Changing an antibody Fv at the surface of acylphosphatase

The binder, an antibody Fv, covers a largely helical patch, rich in charged side chains, on an acylphosphatase from Nitriliruptoria. All structures and binding effects described here are computed predictions rather than measurements.

Target sequence: MKRIRLTATGRVQGVFFRQSTEQEARRLGVTGWIRNTGEDQVEAELQGDEEAVERLVAFCRRDPGSSSVESLDVQDIDPASGDSGFQVR

Starting design: VH: EVKLVESGGGLVKLGGSLKLSCAASGFTFSSYAMSWVRQTPEKRLELVAAINHDGDEIYYPDTVKGLFTISRDNAKNTLYLQMSRLKSEDTALYYCTRSLSEKKFWLYFGYWGQGTSVTVSS VL: DIVLTQSTSSLSASLGDRVTITCRASQDVYKFLSWYQQRPDGTVKLLIYYTSKLQSGVPSRFSGSGSGTDYSLTITNLEQEDIATYFCQQEVNYGYVTFGGGTKLEIK

Predicted complex (target, then binder):
Amino acid sequence: MKRIRLTATGRVQGVFFRQSTEQEARRLGVTGWIRNTGEDQVEAELQGDEEAVERLVAFCRRDPGSSSVESLDVQDIDPASGDSGFQVR
Amino acid sequence: EVKLVESGGGLVKLGGSLKLSCAASGFTFSSYAMSWVRQTPEKRLELVAAINHDGDEIYYPDTVKGLFTISRDNAKNTLYLQMSRLKSEDTALYYCTRSLSEKKFWLYFGYWGQGTSVTVSS
Amino acid sequence: DIVLTQSTSSLSASLGDRVTITCRASQDVYKFLSWYQQRPDGTVKLLIYYTSKLQSGVPSRFSGSGSGTDYSLTITNLEQEDIATYFCQQEVNYGYVTFGGGTKLEIK
């Protein structure tokens, strides 16, 4: 079980980034949440099987939806209890 | 013990059709993605088709899209490949493969049959 | 398409040797890389998945490593049964699978 904190920076708001990531997360069995922050960032927490989480991170690096990702920061964090599927906030 | 037995290969004329079967045993067939992988005479390996555990997601490479149809019968533990309009480049040894893990959407070819040979002649 | 290049098509080694087989990808494959053994009789087995994880039943003398575009399979204490052709495989996007061209290992 792996959990990460992700911050994507670039043209990532209003371009289906969060919606595309949610769809892929559900397909991979990854739980957590994703939200817009500031004017040019999306942040998320992703939890699941190690390979499933890494596949979702790789998906996010490859410009989900109509996005253009300039940078993507990933930090390992402690697993959490209490996720309710994968939520767009 | 996972066992995969392919059948239905043979000699077929250019433009012809052929249906391959793969009888599966030793595991819960309906829990695993299945695939056909072929090895050309030049010994190159190529994915030909993949189908997920319940049959609702199917992948074909562009080279066979519209020409080959993968299907599964979970009640009979059998995987199929219908091939049509066969070309010389379809000559290969065709392997039935099972995914490594239950209900994953990424492909590691965990188990392989012995293969069935298809030769397309002019 | 992501091209996998195994630069060595044929490799000769002695029993007991350590050999390393390489696989280079045309772009990052994010460690979504596996290794297969095809014996002379055509039998194919998965050896390594997710770069470095051993499939059940594979001897611990096989190991995998790599990241980014550069990956390798290492066999230590080479045995007669290791005569085979070894293939790498990637899948970054579902269904978009490619294999390397293979490295044939012979025991001299």

Binder residues carry HC (heavy chain) or LC (light chain) and are numbered sequentially along each chain; unprefixed residues belong to the target. Each design is made from, and compared with, the template, meaning the best design so far.

1. Is HC E57W/F105N with LC Y94F expected to increase affinity for the target? Yes, an increase is expected. In CDR-H2, HC Trp57 gives up the salt bridge from HC Glu57 to Arg27 and finds no lasting contact. In CDR-H3, HC Phe105 only rests against Arg27, whereas HC Asn105 adds hydrogen bonds, including one to its backbone. LC Phe94 in CDR-L3 leans on Arg27 as the tyrosine does. The new bonds may outweigh the lost bridge, but no change is isolated. This design becomes the template.

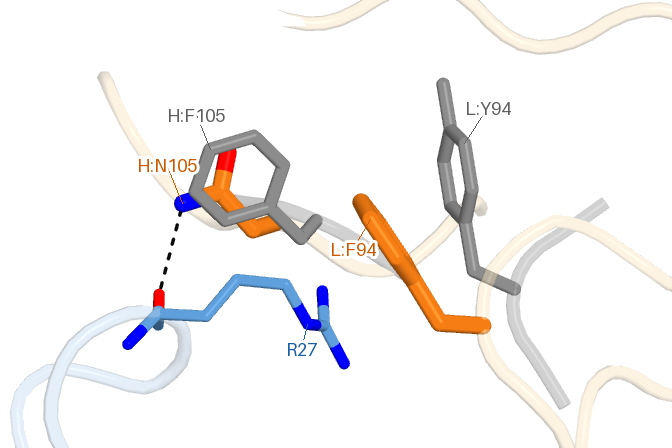
HC F105N and LC Y94F beside Arg27, with old side chains gray, new ones orange and target residues blue. Here and below, any dashes link polar atoms that lie close in one sampled model; some don't hold up in repeat predictions, and the text doesn't count them.

2. If HC Y108F and LC F32Y/E91Q go in, is the modelled complex more or less stable? Far less stable. In the template, HC Tyr108 (CDR-H3) touches and hydrogen-bonds to Glu51, LC Phe32 (CDR-L1) lies across Glu51, Glu54, Arg55 and Ala58, and the backbone of LC Glu91 (CDR-L3) bonds to Arg55. The variant has no reliable placement. Losing the HC Tyr108 hydroxyl is one possible cause.

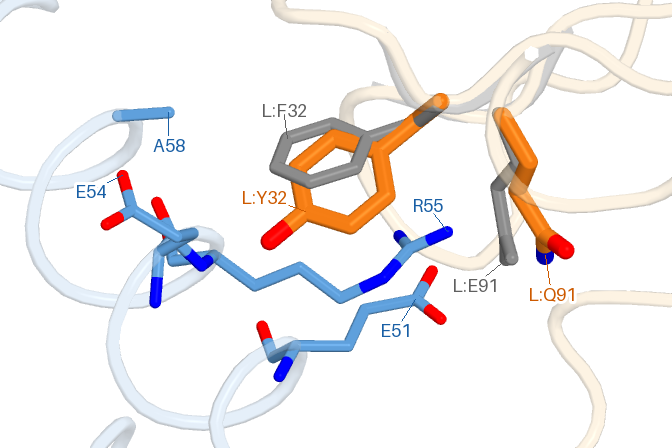
LC F32Y/E91Q laid onto the template's pose, with Glu51, Glu54, Arg55 and Ala58.

3. What do HC N105F/W106F and LC E91D do to predicted affinity? They lower it sharply. HC Phe105 loses the asparagine's hydrogen bonds and only grazes Arg27. HC Phe106, in CDR-H3, still meets Leu28, Glu51, Ala52 and Arg55 but cannot make the tryptophan's hydrogen bond to Glu51. LC Asp91 keeps the backbone bond to Arg55 and adds a salt bridge, which apparently cannot compensate.

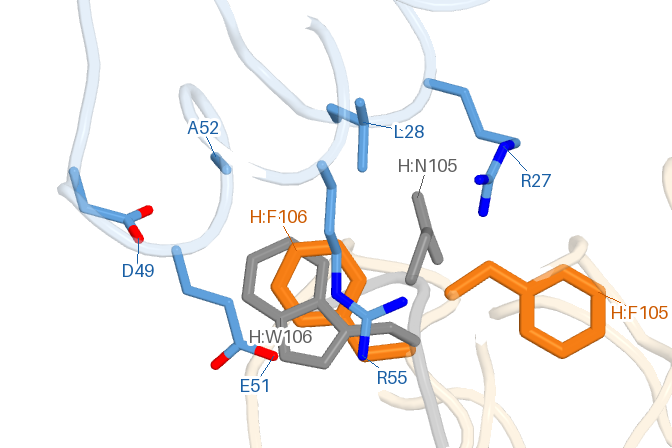
HC N105F/W106F with Arg27, Leu28, Glu51, Ala52 and Arg55.

4. Is HC K104G/Y108I with LC Q27D expected to strengthen binding? No; a large decrease is expected. Glycine removes the salt bridge from HC Lys104 (CDR-H3) to Asp49, in a target loop, and isoleucine cannot hydrogen-bond to Glu51. LC Gln27 (CDR-L1) has no stable contact to lose. The heavy-chain changes are thus the likelier causes, though the variant's position is too uncertain to tell.

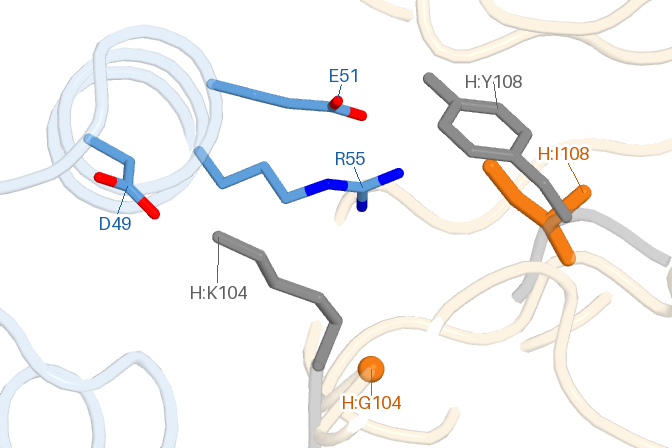
HC K104G/Y108I near Asp49, Glu51 and Arg55.

5. With LC F94P, is the predicted complex more or less stable? About equally stable. Proline sits against Arg27 as phenylalanine does, suggesting that this contact needs no aromatic ring. The template keeps LC Phe94.

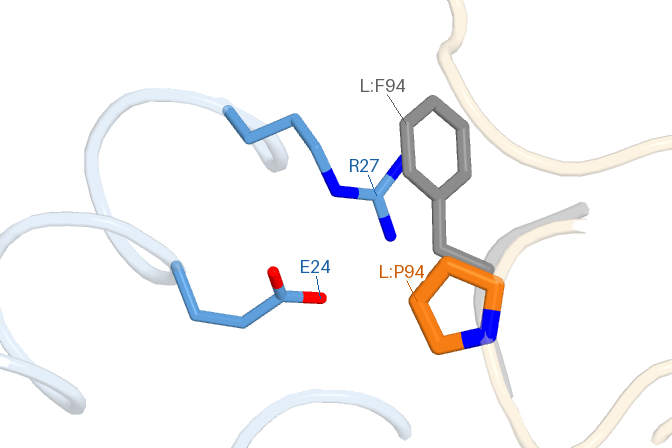
LC F94P near Glu24 and Arg27.

6. What is LC Y50H predicted to do to affinity? Raise it. LC Tyr50, in CDR-L2, rests against Glu51. Histidine keeps that contact and adds a hydrogen bond to Glu54, although HC Trp106 loses its bond to Glu51. A compact ring with a hydrogen-bond donor seems to suit these neighboring carboxylates. LC His50 joins the template.

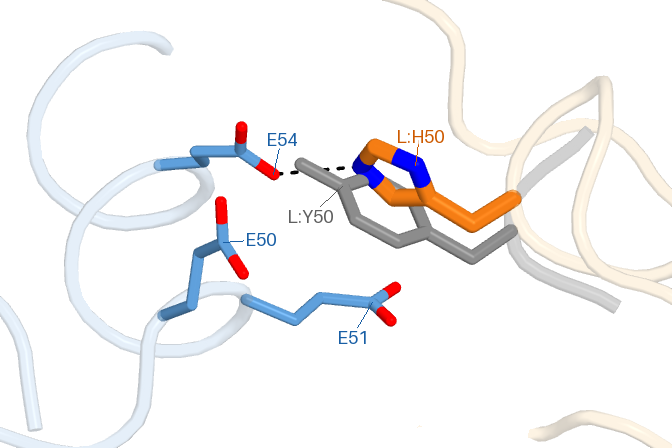
LC Y50H with Glu50, Glu51 and Glu54.

7. Is HC N105W expected to increase affinity? No; a decrease is expected. Tryptophan lies against Arg27 but loses the asparagine's hydrogen bond to that residue's backbone. A small polar group appears more useful here than a broad ring.

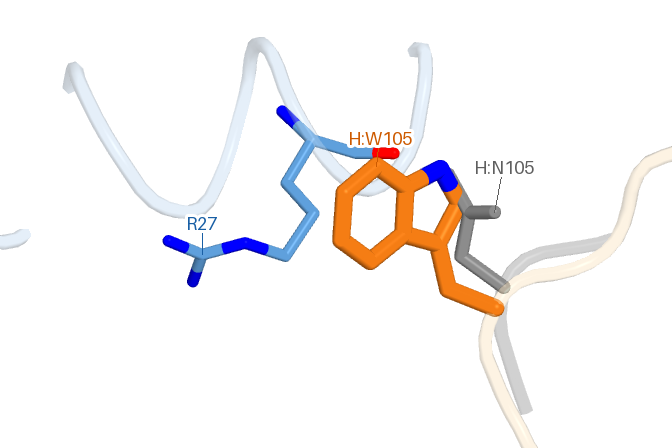
HC N105W beside Arg27.

8. If HC Y108L goes in, is the modelled complex more or less stable? Far less stable. Leucine has neither the ring nor the hydroxyl with which tyrosine engages Glu51, and the binder no longer settles convincingly on the target. This change stands alone, so it shows that the position matters, though not which feature of tyrosine counts most.

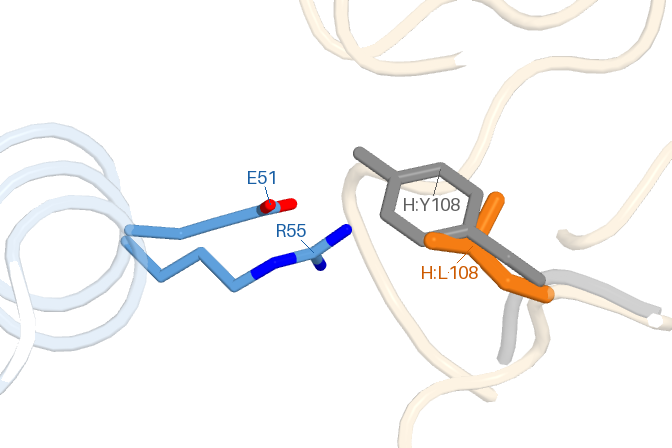
HC Y108L laid onto the template's pose, with Glu51 and Arg55.

9. What do HC Y108F and LC F32P/V92I do to predicted affinity? They lower it greatly. The hydroxyl that can bond to Glu51 goes, proline replaces the LC Phe32 ring covering the Glu51–Ala58 stretch, and LC Val92 (CDR-L3), which touches Arg62, grows larger. No dependable binding arrangement emerges, and the effects cannot be separated.

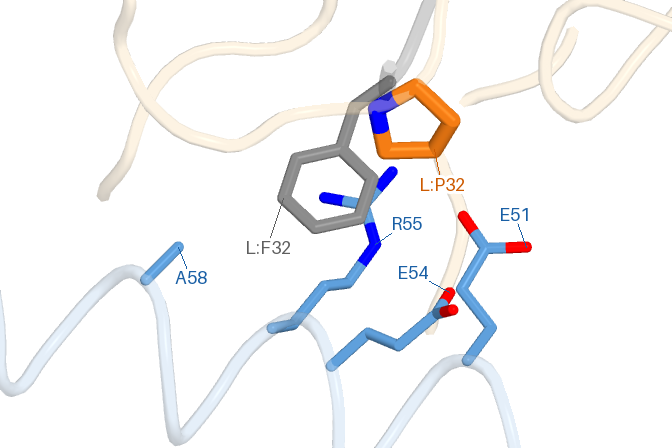
LC F32P laid onto the template's pose, with Glu51, Glu54, Arg55 and Ala58.

10. Is HC K104Y/W106N with LC H50R expected to improve affinity? No; a steep fall is expected. HC Tyr104 trades the Asp49 salt bridge for contact with Leu28 and Gly29. HC Asn106 leaves Leu28 and Ala52 and only brushes Glu51 and Arg55. HC Asn105 also loses its bond to Arg27, and LC Phe32 leaves Ala58. LC Arg50 stays against Glu51 and forms a salt bridge with Glu54, seemingly too little to offset these losses.

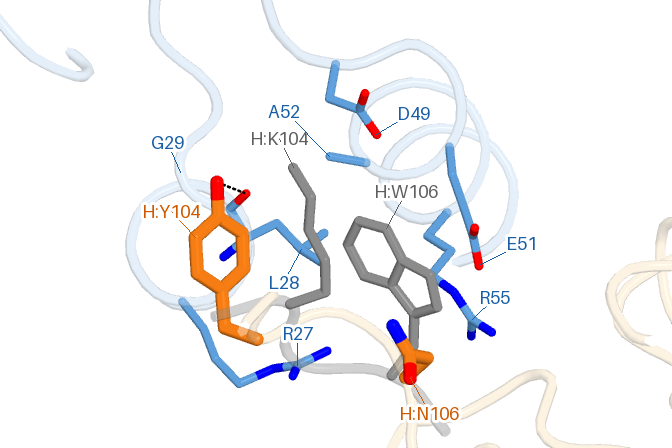
HC K104Y/W106N with Leu28, Gly29, Asp49, Glu51, Ala52 and Arg55.

11. With HC K104R/Y108S and LC F32Y, is the predicted complex more or less stable? Much less stable. Arginine preserves the charge that pairs with Asp49, and tyrosine preserves the ring at LC position 32. Serine retains a hydroxyl but is probably too short to reach Glu51 as HC Tyr108 does. That remains an inference, since the variant cannot be placed reliably and no change is isolated.

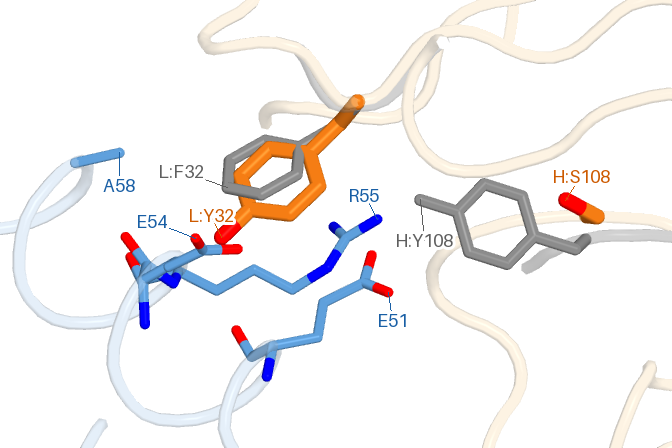
HC Y108S and LC F32Y laid onto the template's pose, with Glu51, Glu54, Arg55 and Ala58.

12. What is LC F32H predicted to do to affinity? Lower it sharply. Histidine keeps contact with Arg55 but loses Glu51, Glu54 and Ala58. The smaller, more polar ring seems a poor cover for alanine and the nonpolar stems of the charged side chains.

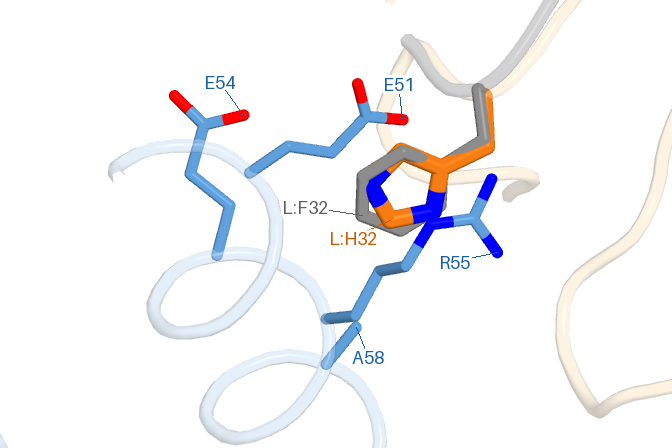
LC F32H with Glu51, Glu54, Arg55 and Ala58.

13. Is LC E91P expected to increase affinity? No; a large decrease is expected. LC Glu91 hydrogen-bonds to Arg55 through its backbone, and proline restricts the shapes a backbone can take. It may therefore distort CDR-L3, but the model offers no trustworthy arrangement in which to check.

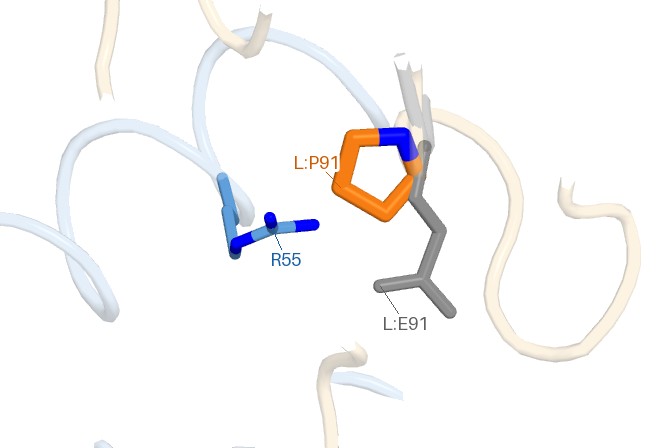
LC E91P laid beside Arg55.

14. If HC W106F goes in, is the modelled complex more or less stable? Less stable. Phenylalanine still meets Glu51, Ala52 and Arg55 but falls short of Leu28. In this template the tryptophan has no hydrogen bond to Glu51, so its advantage probably lies in the reach of its larger ring.

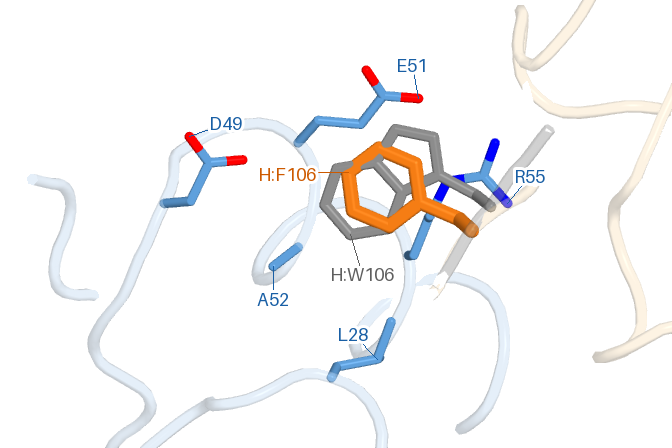
HC W106F with Leu28, Glu51, Ala52 and Arg55.

15. What does LC F32L do to predicted affinity? It lowers it. Like histidine, leucine retains only Arg55, losing Glu51, Glu54 and Ala58. Its penalty is milder, perhaps because it is nonpolar, but it does not match the coverage of the flat phenyl ring.

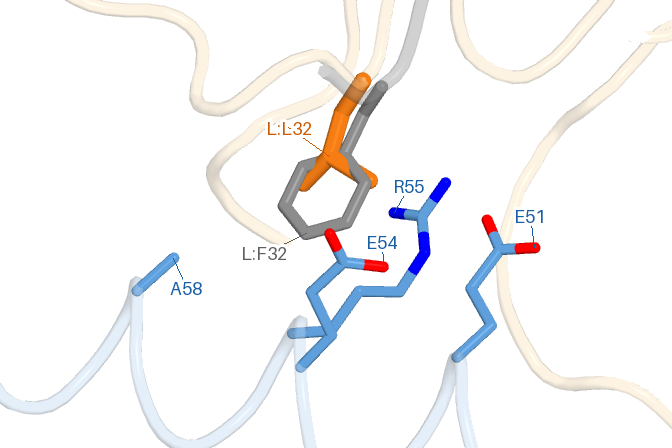
LC F32L with Glu51, Glu54, Arg55 and Ala58.

16. Is HC N105Q with LC Y30W/V92D expected to tighten binding? No; a large weakening is expected. HC Gln105 touches Arg27 and bonds to it through its own backbone, but the bond to the target's backbone is gone. LC Trp30 (CDR-L1) keeps the tyrosine's contact with Ala58 and swaps Arg62 for Arg61. LC Asp92 turns simple contact with Arg62 into a salt bridge. Meanwhile LC Glu91 and LC Asn93 lose their hydrogen bonds to Arg55 and Arg62, and LC Phe94 leaves Arg27, suggesting a displaced CDR-L3.

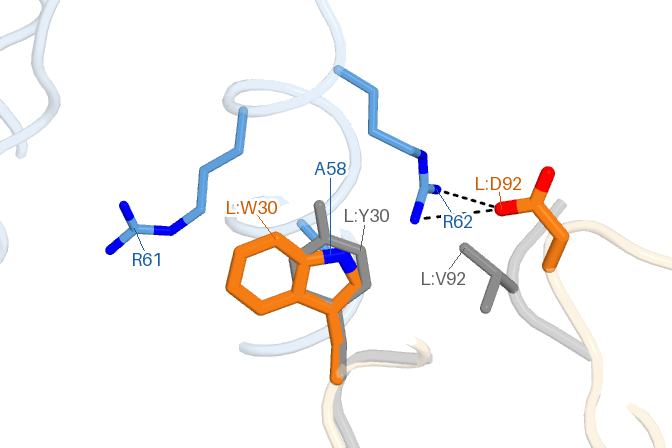
LC Y30W/V92D with Ala58, Arg61 and Arg62.

The best design overall is design 6, which carries HC E57W/F105N and LC Y50H/Y94F. It is predicted to bind far better than the starting design, with a confidently modelled interface.

Final sequence: VH: EVKLVESGGGLVKLGGSLKLSCAASGFTFSSYAMSWVRQTPEKRLELVAAINHDGDWIYYPDTVKGLFTISRDNAKNTLYLQMSRLKSEDTALYYCTRSLSEKKNWLYFGYWGQGTSVTVSS VL: DIVLTQSTSSLSASLGDRVTITCRASQDVYKFLSWYQQRPDGTVKLLIYHTSKLQSGVPSRFSGSGSGTDYSLTITNLEQEDIATYFCQQEVNFGYVTFGGGTKLEIK

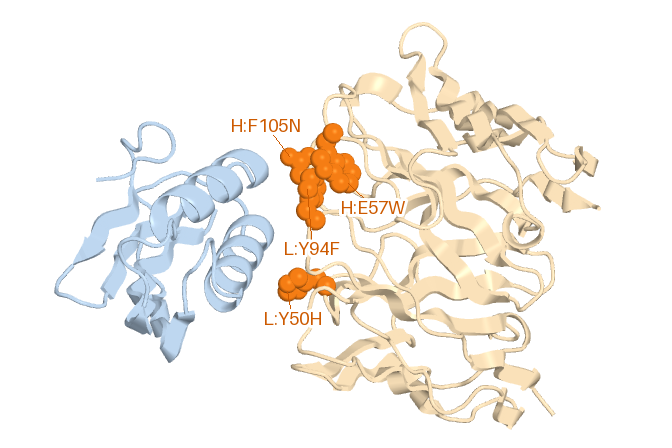
The final complex, with the target pale blue, the binder pale orange and side chains that differ from the start as orange spheres.

The predictions favor aromatic side chains at the center of this charged surface: HC Tyr108 hydrogen-bonding to Glu51, HC Trp106 reaching from Leu28 to Arg55, and LC Phe32 covering the helix from Glu51 to Ala58. Around them, they favor compact polar groups, with HC Asn105 bonding to the Arg27 backbone and LC His50 to Glu54.

The favored design also keeps HC Lys104 paired with Asp49, the LC Glu91 backbone bonded to Arg55, and LC Tyr30, LC Val92 and LC Asn93 around Arg62, although the individual worth of these contacts is not isolated. LC position 94 accepts phenylalanine or proline.

The predictions argue against shrinking the central rings, placing tryptophan at HC position 105 or putting proline at LC position 91. They also warn against trading established contacts for a new salt bridge, since the designs that gain one to Glu54, Arg55 or Arg62 lose contacts elsewhere and are all expected to bind far more weakly.